Client: My target is glyoxal reductase from Bacteroides fragilis: MPQLGVGTSTLKETAAECVKHAIGLGYRLVDAAQGYDNEAEVWYGIKESGIGRSEVFIISKVSPDAVRSGKVRESLDRTIEASGGTYVDLMLIHWPVARKVKGRWRIMEKYVDVGKIRAIGVSNFNPHHVDELLAYARIKPVVNQIKIHPYMEHQEVVGNTFAKGIQVQ

The starting design is an 87-residue minibinder: GLLSFSEIQFFFPGGAVLTFRRQDDGSWIVEVEVRKGPDDYDYEKRTFKRAEDMLKFVEELEKKYGFKLNRAQRFYLDNIALELKNQ

Here is the predicted structure of the unmutated complex.
């Protein structure tokens, strides 16, 4: 099913068609995440639409596994390559991971400094997660995006039991 | 709803927060909280079923409180507006 703003979490088999269709309807924001296994399909759909790269706004997200393991640079580089090879418009930390966000945010800030990411933000952060981030961030998050799927309410995202809320997808 | 999110918060320099929250009936609540000092906040909340009304309210809030949506926030707002138009 196509989604407005082109959320791609459920679009694996038809991502290219859904993205192309949404762009035809006037949507310019493409919401993808590395944990969806469809970034290449999403990019193909954008190319098939004929729209210029600067006319579309590509969002991706750093997975909780990448945040916990510290493999954020690899994650960012892979997404940038999958988005035309130059930049992504917005990179979000997909879920908070206790005590791991600061170091990964520093890496994301450096990607903004060099123009490989144009904006950074967070997703599914509770107020205390946002307050903690704002206390140390040099570049403040522009948004906090909250998902509409049934398990968005889980309270264990704070670092230790992170997998419970994500397994729905 | 067809968007990948049901709630989005925009953060502004100076501490203003603008929140959009989708309701079950397809309408959107728009909330603004503007910190004026310790324990002192302005707060406004309105519900919209029409994109034009929501966009006008956001423009009024920008003027009233002196903040401006950046490019990312504008893309989010425009996609919410498009969802309202397509209902």
């Amino acid at each position: 099913m196509p989604q407005l703003g082109v959320g791609t979490s459920t679009l694996k088999e038809t991502a290219a068609e859904c993205v192309k269709h949404a762009i035809g309807l006037g949507y310019r924001l493409v919401d993808a995440a590395q944990g969806y296994d469809n970034e290449a399909e999403v990019w193909y759909g954008i190319k098939e639409s004929g729209i210029g790269r600067s006319e579309v706004f590509i969002i991706s997200k750093v997975s909780p596994d990448a945040v916990r393991s510290g493999k954020v640079r690899e994650s960012l580089d892979r997404t940038i390559e999958a988005s035309g090879g130059t930049y992504v418009d917005l990179m979000l930390i997909h879920w908070p991971v206790a005590r791991k966000v600061k170091g990964r945010w520093r890496i994301m800030e450096k990607y903004v400094d060099v123009g490989k990411i144009r904006a950074i933000g967070v997703s599914n952060f509770n107020p205390h997660h946002v307050d903690e981030l704002l206390a140390y961030a040099r570049i403040k998050p522009v948004v906090n995006q909250i998902k509409i799927h049934p398990y968005m309410e889980h309270q264990e995202v704070v670092g230790n039991t992170f997998a419970k809320g994500i397994q729905v997808q | 709803g067809l968007l990948s999110f049901s709630e989005i918060q925009f953060f502004f320099p100076g501490g203003a927060v603008l929140t959009f929250r989708r309701q079950d009936d397809g309408s959107w609540i728009v909330e603004v909280e503007v910190r004026k000092g310790p324990d002192d906040y302005d707060y406004e909340k309105r519900t919209f079923k029409r994109a034009e009304d929501m966009l006008k309210f956001v423009e009024e809030l920008e003027k009233k409180y002196g903040f401006k949506l950046n490019r990312a926030q504008r893309f989010y707002l425009d996609n919410i507006a498009l969802e309202l138009k397509n209902q």

How does it sit?

Consultant: Its first strand pairs backbone to backbone with target Val142, Asn144 and Ile146. Its second helix lies alongside, with Tyr76 among hydrophobic target side chains and Arg71, Ala72 and Phe75 against target Phe57. All structures and binding outcomes here are predicted, not measured.

Client: The first round combines Phe5Ile and Tyr76Trp. Phe5 rests on target Gln145, while Tyr76 contacts Leu29, Ile59, Leu90 and Val143 and hydrogen-bonds to Gln145. Is binding diminished?

Consultant: Yes, predicted binding is greatly diminished. Ile5 keeps Gln145 and adds target Lys147, but Trp76 loses Leu90, Val143 and the hydrogen bond. The larger ring may fit poorly, though the two mutations can't be separated. The starting design remains the baseline.

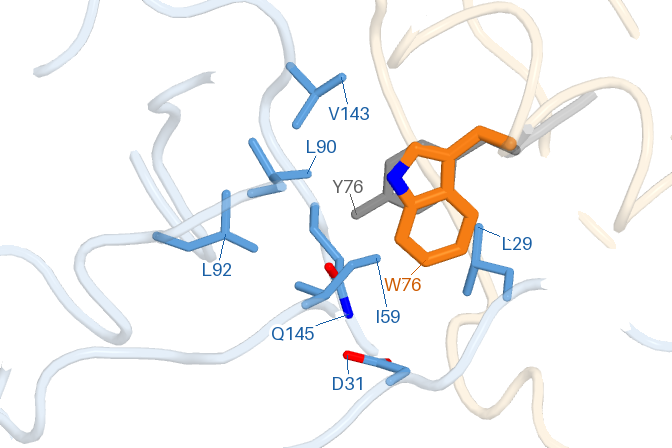
Tyr76Trp near target Leu29, Ile59, Leu90, Val143 and Gln145, with the old side chain gray, the new one orange and target residues blue. Dashes in these pictures mark polar contacts in a single prediction; the text follows the consensus of the predictions, so the two can differ.

Client: Ser6 pairs with the backbone of target Ile146 and touches Ile148. Any binding penalty from Ser6Asp?

Consultant: None; the prediction is a bonus. The pose shifts, and Asp6 keeps those contacts while adding a salt bridge to target Lys147 and a hydrogen bond to the Ile148 backbone. A carboxylate probably suits this spot beside a positive charge. This becomes the baseline.

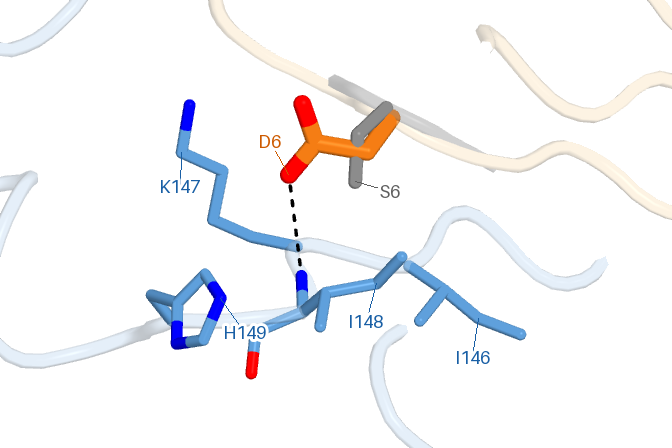
Ser6Asp beside target Ile146, Lys147, Ile148 and His149.

Client: Leu2 now grazes target Val19 and Asp31. Phe11 lies against target Val130, Pro141, Val143 and Asn144 and pairs with the Val142 backbone. Should I prioritize Leu2Phe with Phe11Tyr?

Consultant: No, deprioritize the pair; predicted binding falls. Phe2 settles on target Ala22 and Tyr27, and Tyr11 keeps the old contacts and adds a hydrogen bond to Asn144. Those gains don't explain the drop. A hydroxyl might be costly in a largely nonpolar site, but either mutation could be responsible.

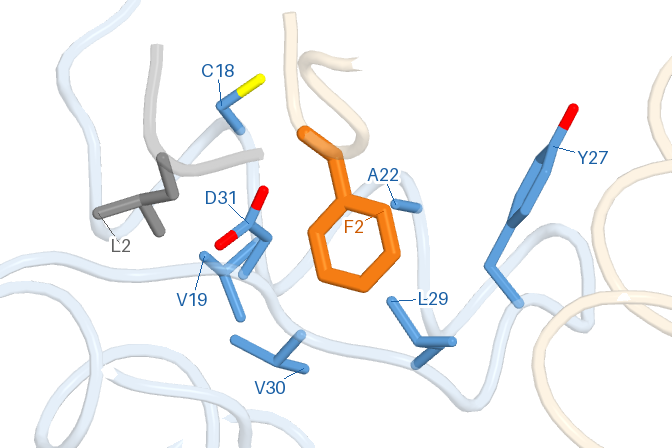
Leu2Phe near target Val19, Ala22, Tyr27 and Asp31, with the old binder laid onto the new pose.

Client: Arg71 touches target Phe57, bonds to the Ser54 backbone and forms a salt bridge with Asp89, close to the like-charged Arg118. Is Arg71Trp expected to enhance or reduce affinity?

Consultant: It is expected to do neither. In a shifted pose, Trp71 lies against Phe57, Asp89 and Arg118. New packing and relief from repulsion may offset the lost polar bonds. The baseline keeps Arg71.

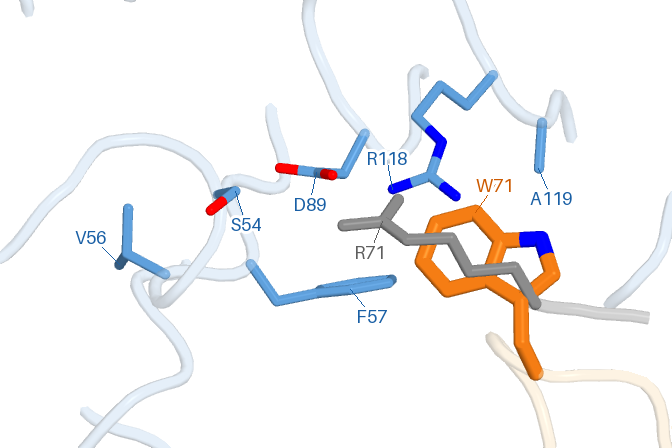
Arg71Trp among target Ser54, Phe57, Asp89 and Arg118.

Client: Leu3 only brushes target Leu29. Does Leu3Phe diminish binding?

Consultant: No, in the model it is essentially undiminished. Phe3 merely skims target Leu4, so the ring seems to find little to grip. Leu3 stays in the baseline.

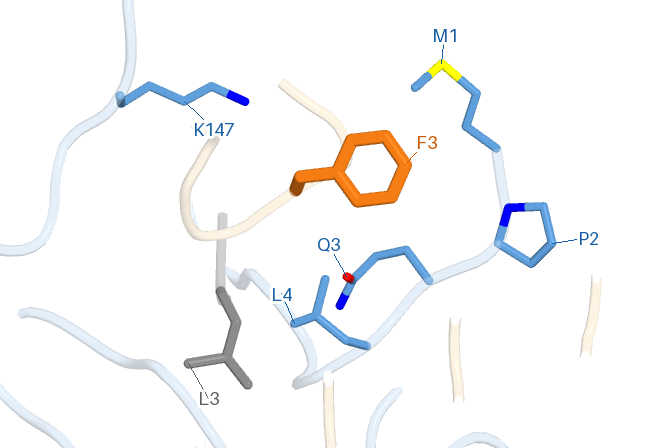
Leu3Phe near target Gln3 and Leu4, with the old binder laid onto the new pose.

Client: Ala72 sits on target Phe57, and Tyr76 has its hydrophobic patch and its bond to Gln145. Any penalty from Ala72Lys with Tyr76Gly?

Consultant: Yes, a large predicted penalty. The variant can't be placed reliably on the target, so there are no new contacts to describe. Glycine removes the ring and may destabilize the helix, while lysine may crowd Phe57. Neither can be blamed alone, and both are dropped.

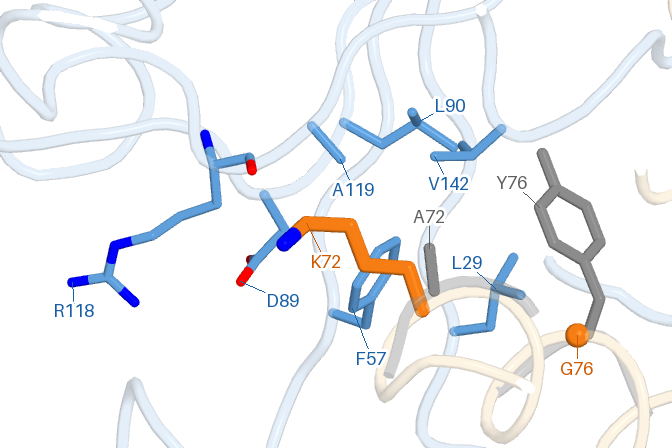
Tyr76Gly and Ala72Lys near target Leu29, Phe57 and Leu90, with the variant laid onto the earlier design's pose.

Client: Asn70, in a loop, makes glancing contact with target Val142. Should I prioritize Asn70Ile?

Consultant: There's no particular reason to; computed binding is about the same. Ile70 does nestle against Val142, but the pose shifts: binder Phe75 replaces Tyr76 on target Leu29, and binder Arg22 nears the like-charged target Lys147. Gains and losses may cancel, and the baseline stands.

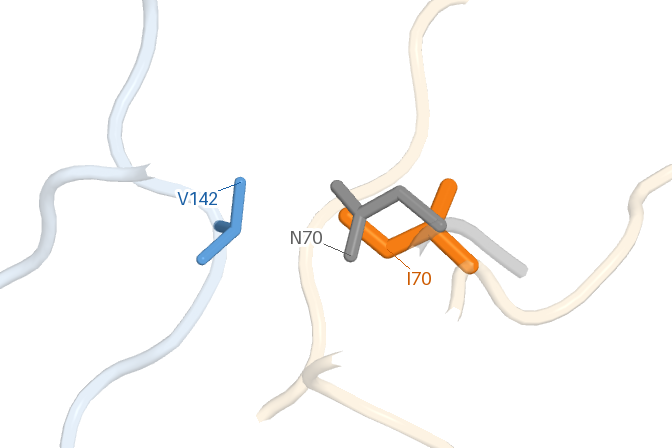
Asn70Ile next to target Val142.

Client: Back to Leu2, with its faint hold on target Val19 and Asp31. Would Leu2Lys be affinity-enhancing or affinity-reducing?

Consultant: Neither, by prediction. Lys2 forms no lasting contact, even with the acidic Asp31. The leucine probably offers little to lose, and the baseline is unchanged.

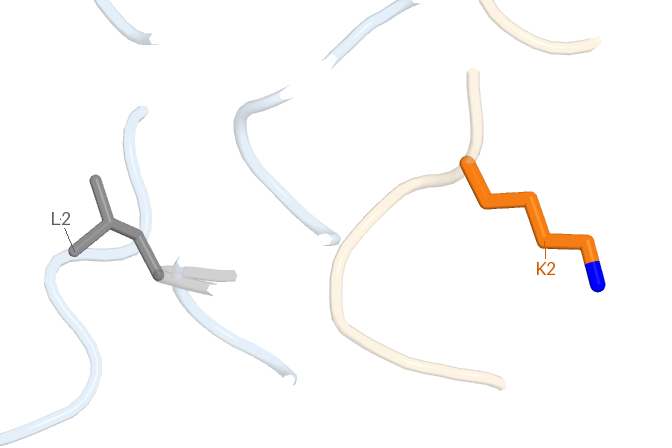
Leu2Lys, with the old binder laid onto the new pose and no target residue close enough to draw.

Client: Phe11 covers target Val130, Pro141, Val143 and Asn144. Is binding diminished with Phe11Ser?

Consultant: Yes, it is predicted to fall sharply. The pose moves, and Ser11 only grazes Pro141 and Val142, without the backbone bond to Val142. This single mutation suggests that the ring both buries hydrophobic surface and holds the end of the strand in place. Phe11 stays.

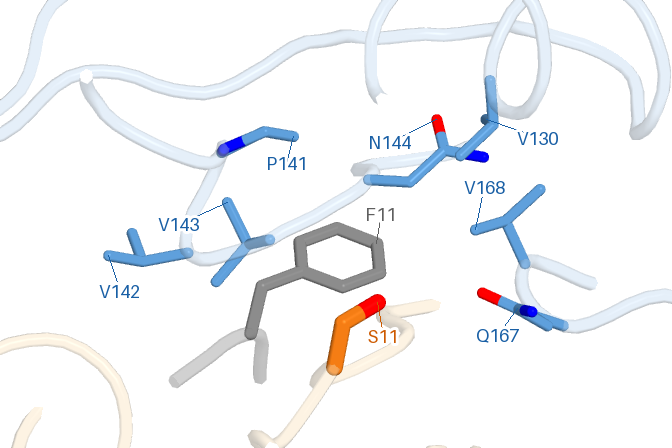
Phe11Ser against target Val130, Pro141, Val142, Val143 and Asn144.

Client: Gln87, the binder's C-terminal residue, has no persistent contact with the target. Any penalty from Gln87Glu?

Consultant: None is predicted, and no bonus either. The pose shifts, but Glu87 also finds no stable partner, so its charge probably just faces solvent. It isn't carried forward.

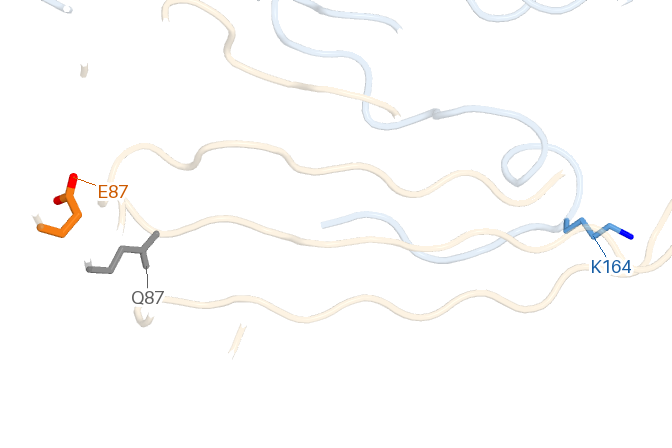
Gln87Glu with target Lys164.

Client: Should I prioritize Leu2Ala, which shortens the side chain skimming target Val19 and Asp31?

Consultant: Not especially; modelled binding holds about level. The pose shifts and Ala2 makes no consistent contact. Together with the lysine result, this suggests that position 2 contributes little here. The baseline retains leucine.

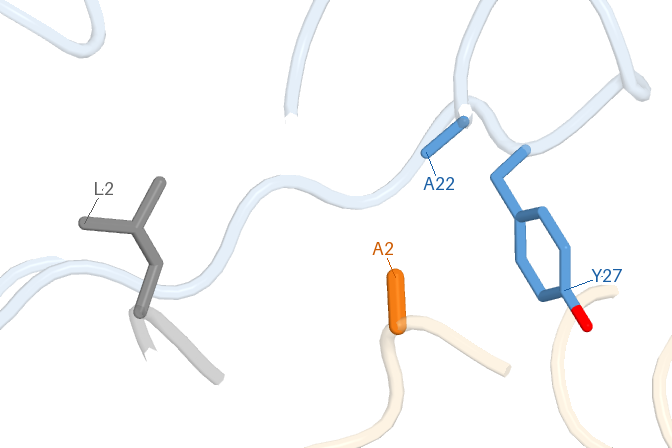
Leu2Ala near target Ala22 and Tyr27, with the old binder laid onto the new pose.

Client: Asp6 bonds to the backbones of target Ile146 and Ile148 and forms a salt bridge with Lys147. Is Asp6Thr expected to enhance or reduce affinity?

Consultant: It is expected to reduce it greatly. Thr6 keeps both bonds to the backbone but loses Lys147, and as the pose shifts, binder Tyr76 leaves target Leu29 and binder Leu82 leaves target Gly26. Serine and threonine both trail aspartate, which points to the negative charge, though threonine's branching may also matter. Asp6 stays.

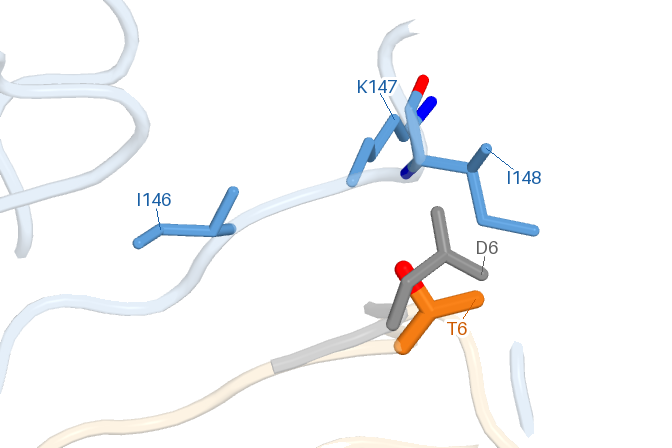
Asp6Thr beside target Ile146, Lys147 and Ile148, with the old binder laid onto the new pose.

Client: Leu3 brushes target Leu29, and Tyr43, on the binder's fourth strand, has no regular target contact. Do Leu3Asn and Tyr43Arg together diminish binding?

Consultant: No; predicted binding is enhanced. Neither new residue engages the target consistently, so their contacts don't explain the gain. More polar side chains might favor the binder's fold or the placement of its N-terminal loop, but neither mutation can take the credit alone. Both enter the baseline.

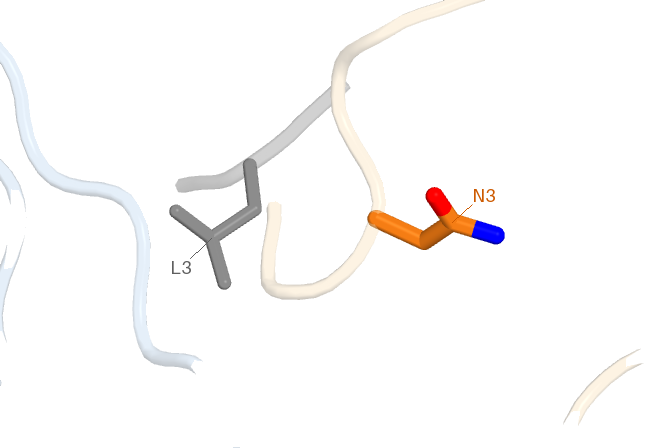
Leu3Asn, with the old binder laid onto the new pose and no target residue close enough to draw.

Client: Asn86, at the end of the second helix, hydrogen-bonds to target Tyr27. Any penalty from Asn86Asp?

Consultant: The prediction shows neither penalty nor bonus. Asp86 keeps the bond, presumably because either side chain can accept one, although binder Leu2 slips off target Ala22 and binder Asn79 off Tyr27. The baseline keeps Asn86.

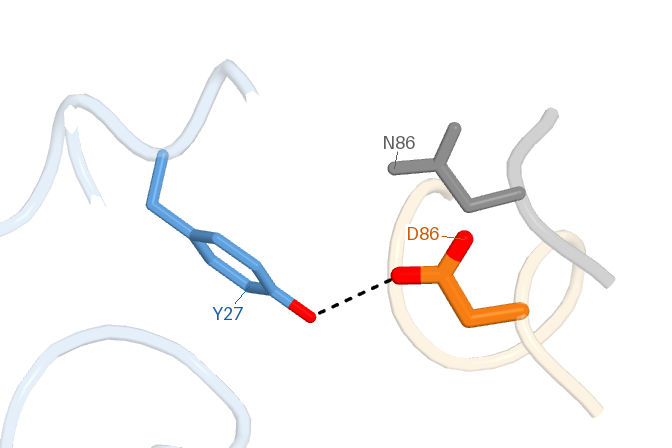
Asn86Asp next to target Tyr27.

Client: Phe5 leans on target Gln145. Should I prioritize Phe5Trp?

Consultant: Nothing argues for it; predicted binding hardly changes. Trp5 rests on the same Gln145, while binder Arg21 gains target Ile148 and binder Leu2 loses target Ala22. Either aromatic ring seems to serve, and Phe5 stays.

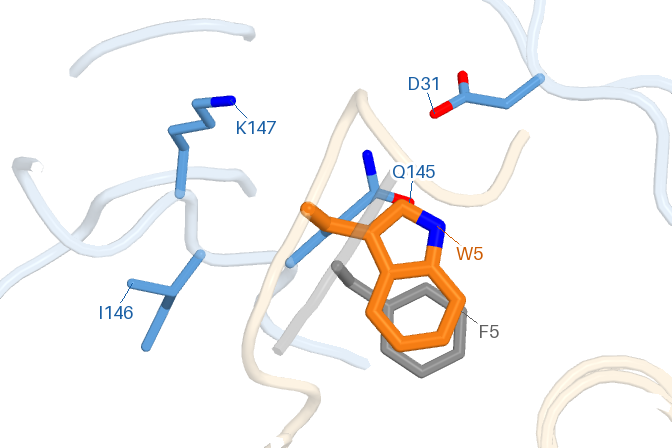
Phe5Trp near target Asp31, Gln145, Ile146 and Lys147.

Client: Which design is best overall?

Consultant: The one carrying Leu3Asn, Ser6Asp and Tyr43Arg. It has a confidently modelled interface and is predicted to bind far better than the start. Its sequence is: GLNSFDEIQFFFPGGAVLTFRRQDDGSWIVEVEVRKGPDDYDREKRTFKRAEDMLKFVEELEKKYGFKLNRAQRFYLDNIALELKNQ

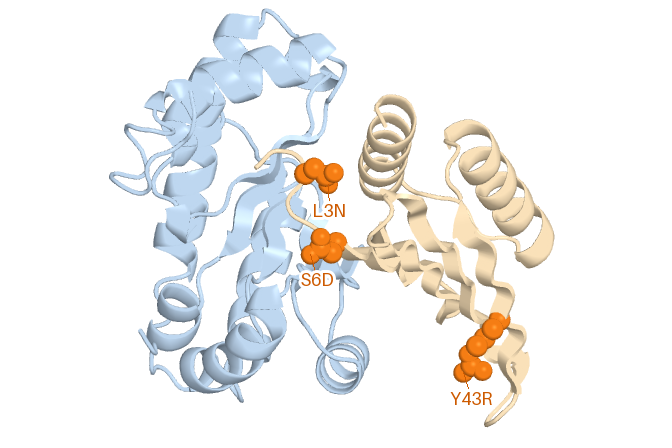
The whole final complex, with the target pale blue, the binder pale orange and the side chains that differ from the start as orange spheres.

Client: So what does this target want from a binder?

Consultant: The predictions favor a strand, binder residues 6 to 11, paired along target Val142 to Ile146. At one end they favor aspartate at position 6 beside target Lys147. In the final model it keeps its packing there and its bond to the Ile148 backbone, though the salt bridge is no longer evident. At the other end they favor phenylalanine at position 11, over target Val130, Pro141 and Val143.

On the helix, they favor keeping Tyr76 against target Leu29, Ile59, Leu90 and Val143, with its hydrogen bond to Gln145. That evidence is less direct, since both losing replacements come with a second mutation. Position 5 accepts phenylalanine or tryptophan, and positions 2, 70, 71, 86 and 87 tolerate the single mutations tried. Asn3 and Arg43 are favored as a pair, for unclear reasons.

The predictions argue against threonine at 6, serine at 11, and the combinations Phe5Ile with Tyr76Trp, Ala72Lys with Tyr76Gly, and Leu2Phe with Phe11Tyr. An extra contact alone is no assurance of better predicted binding.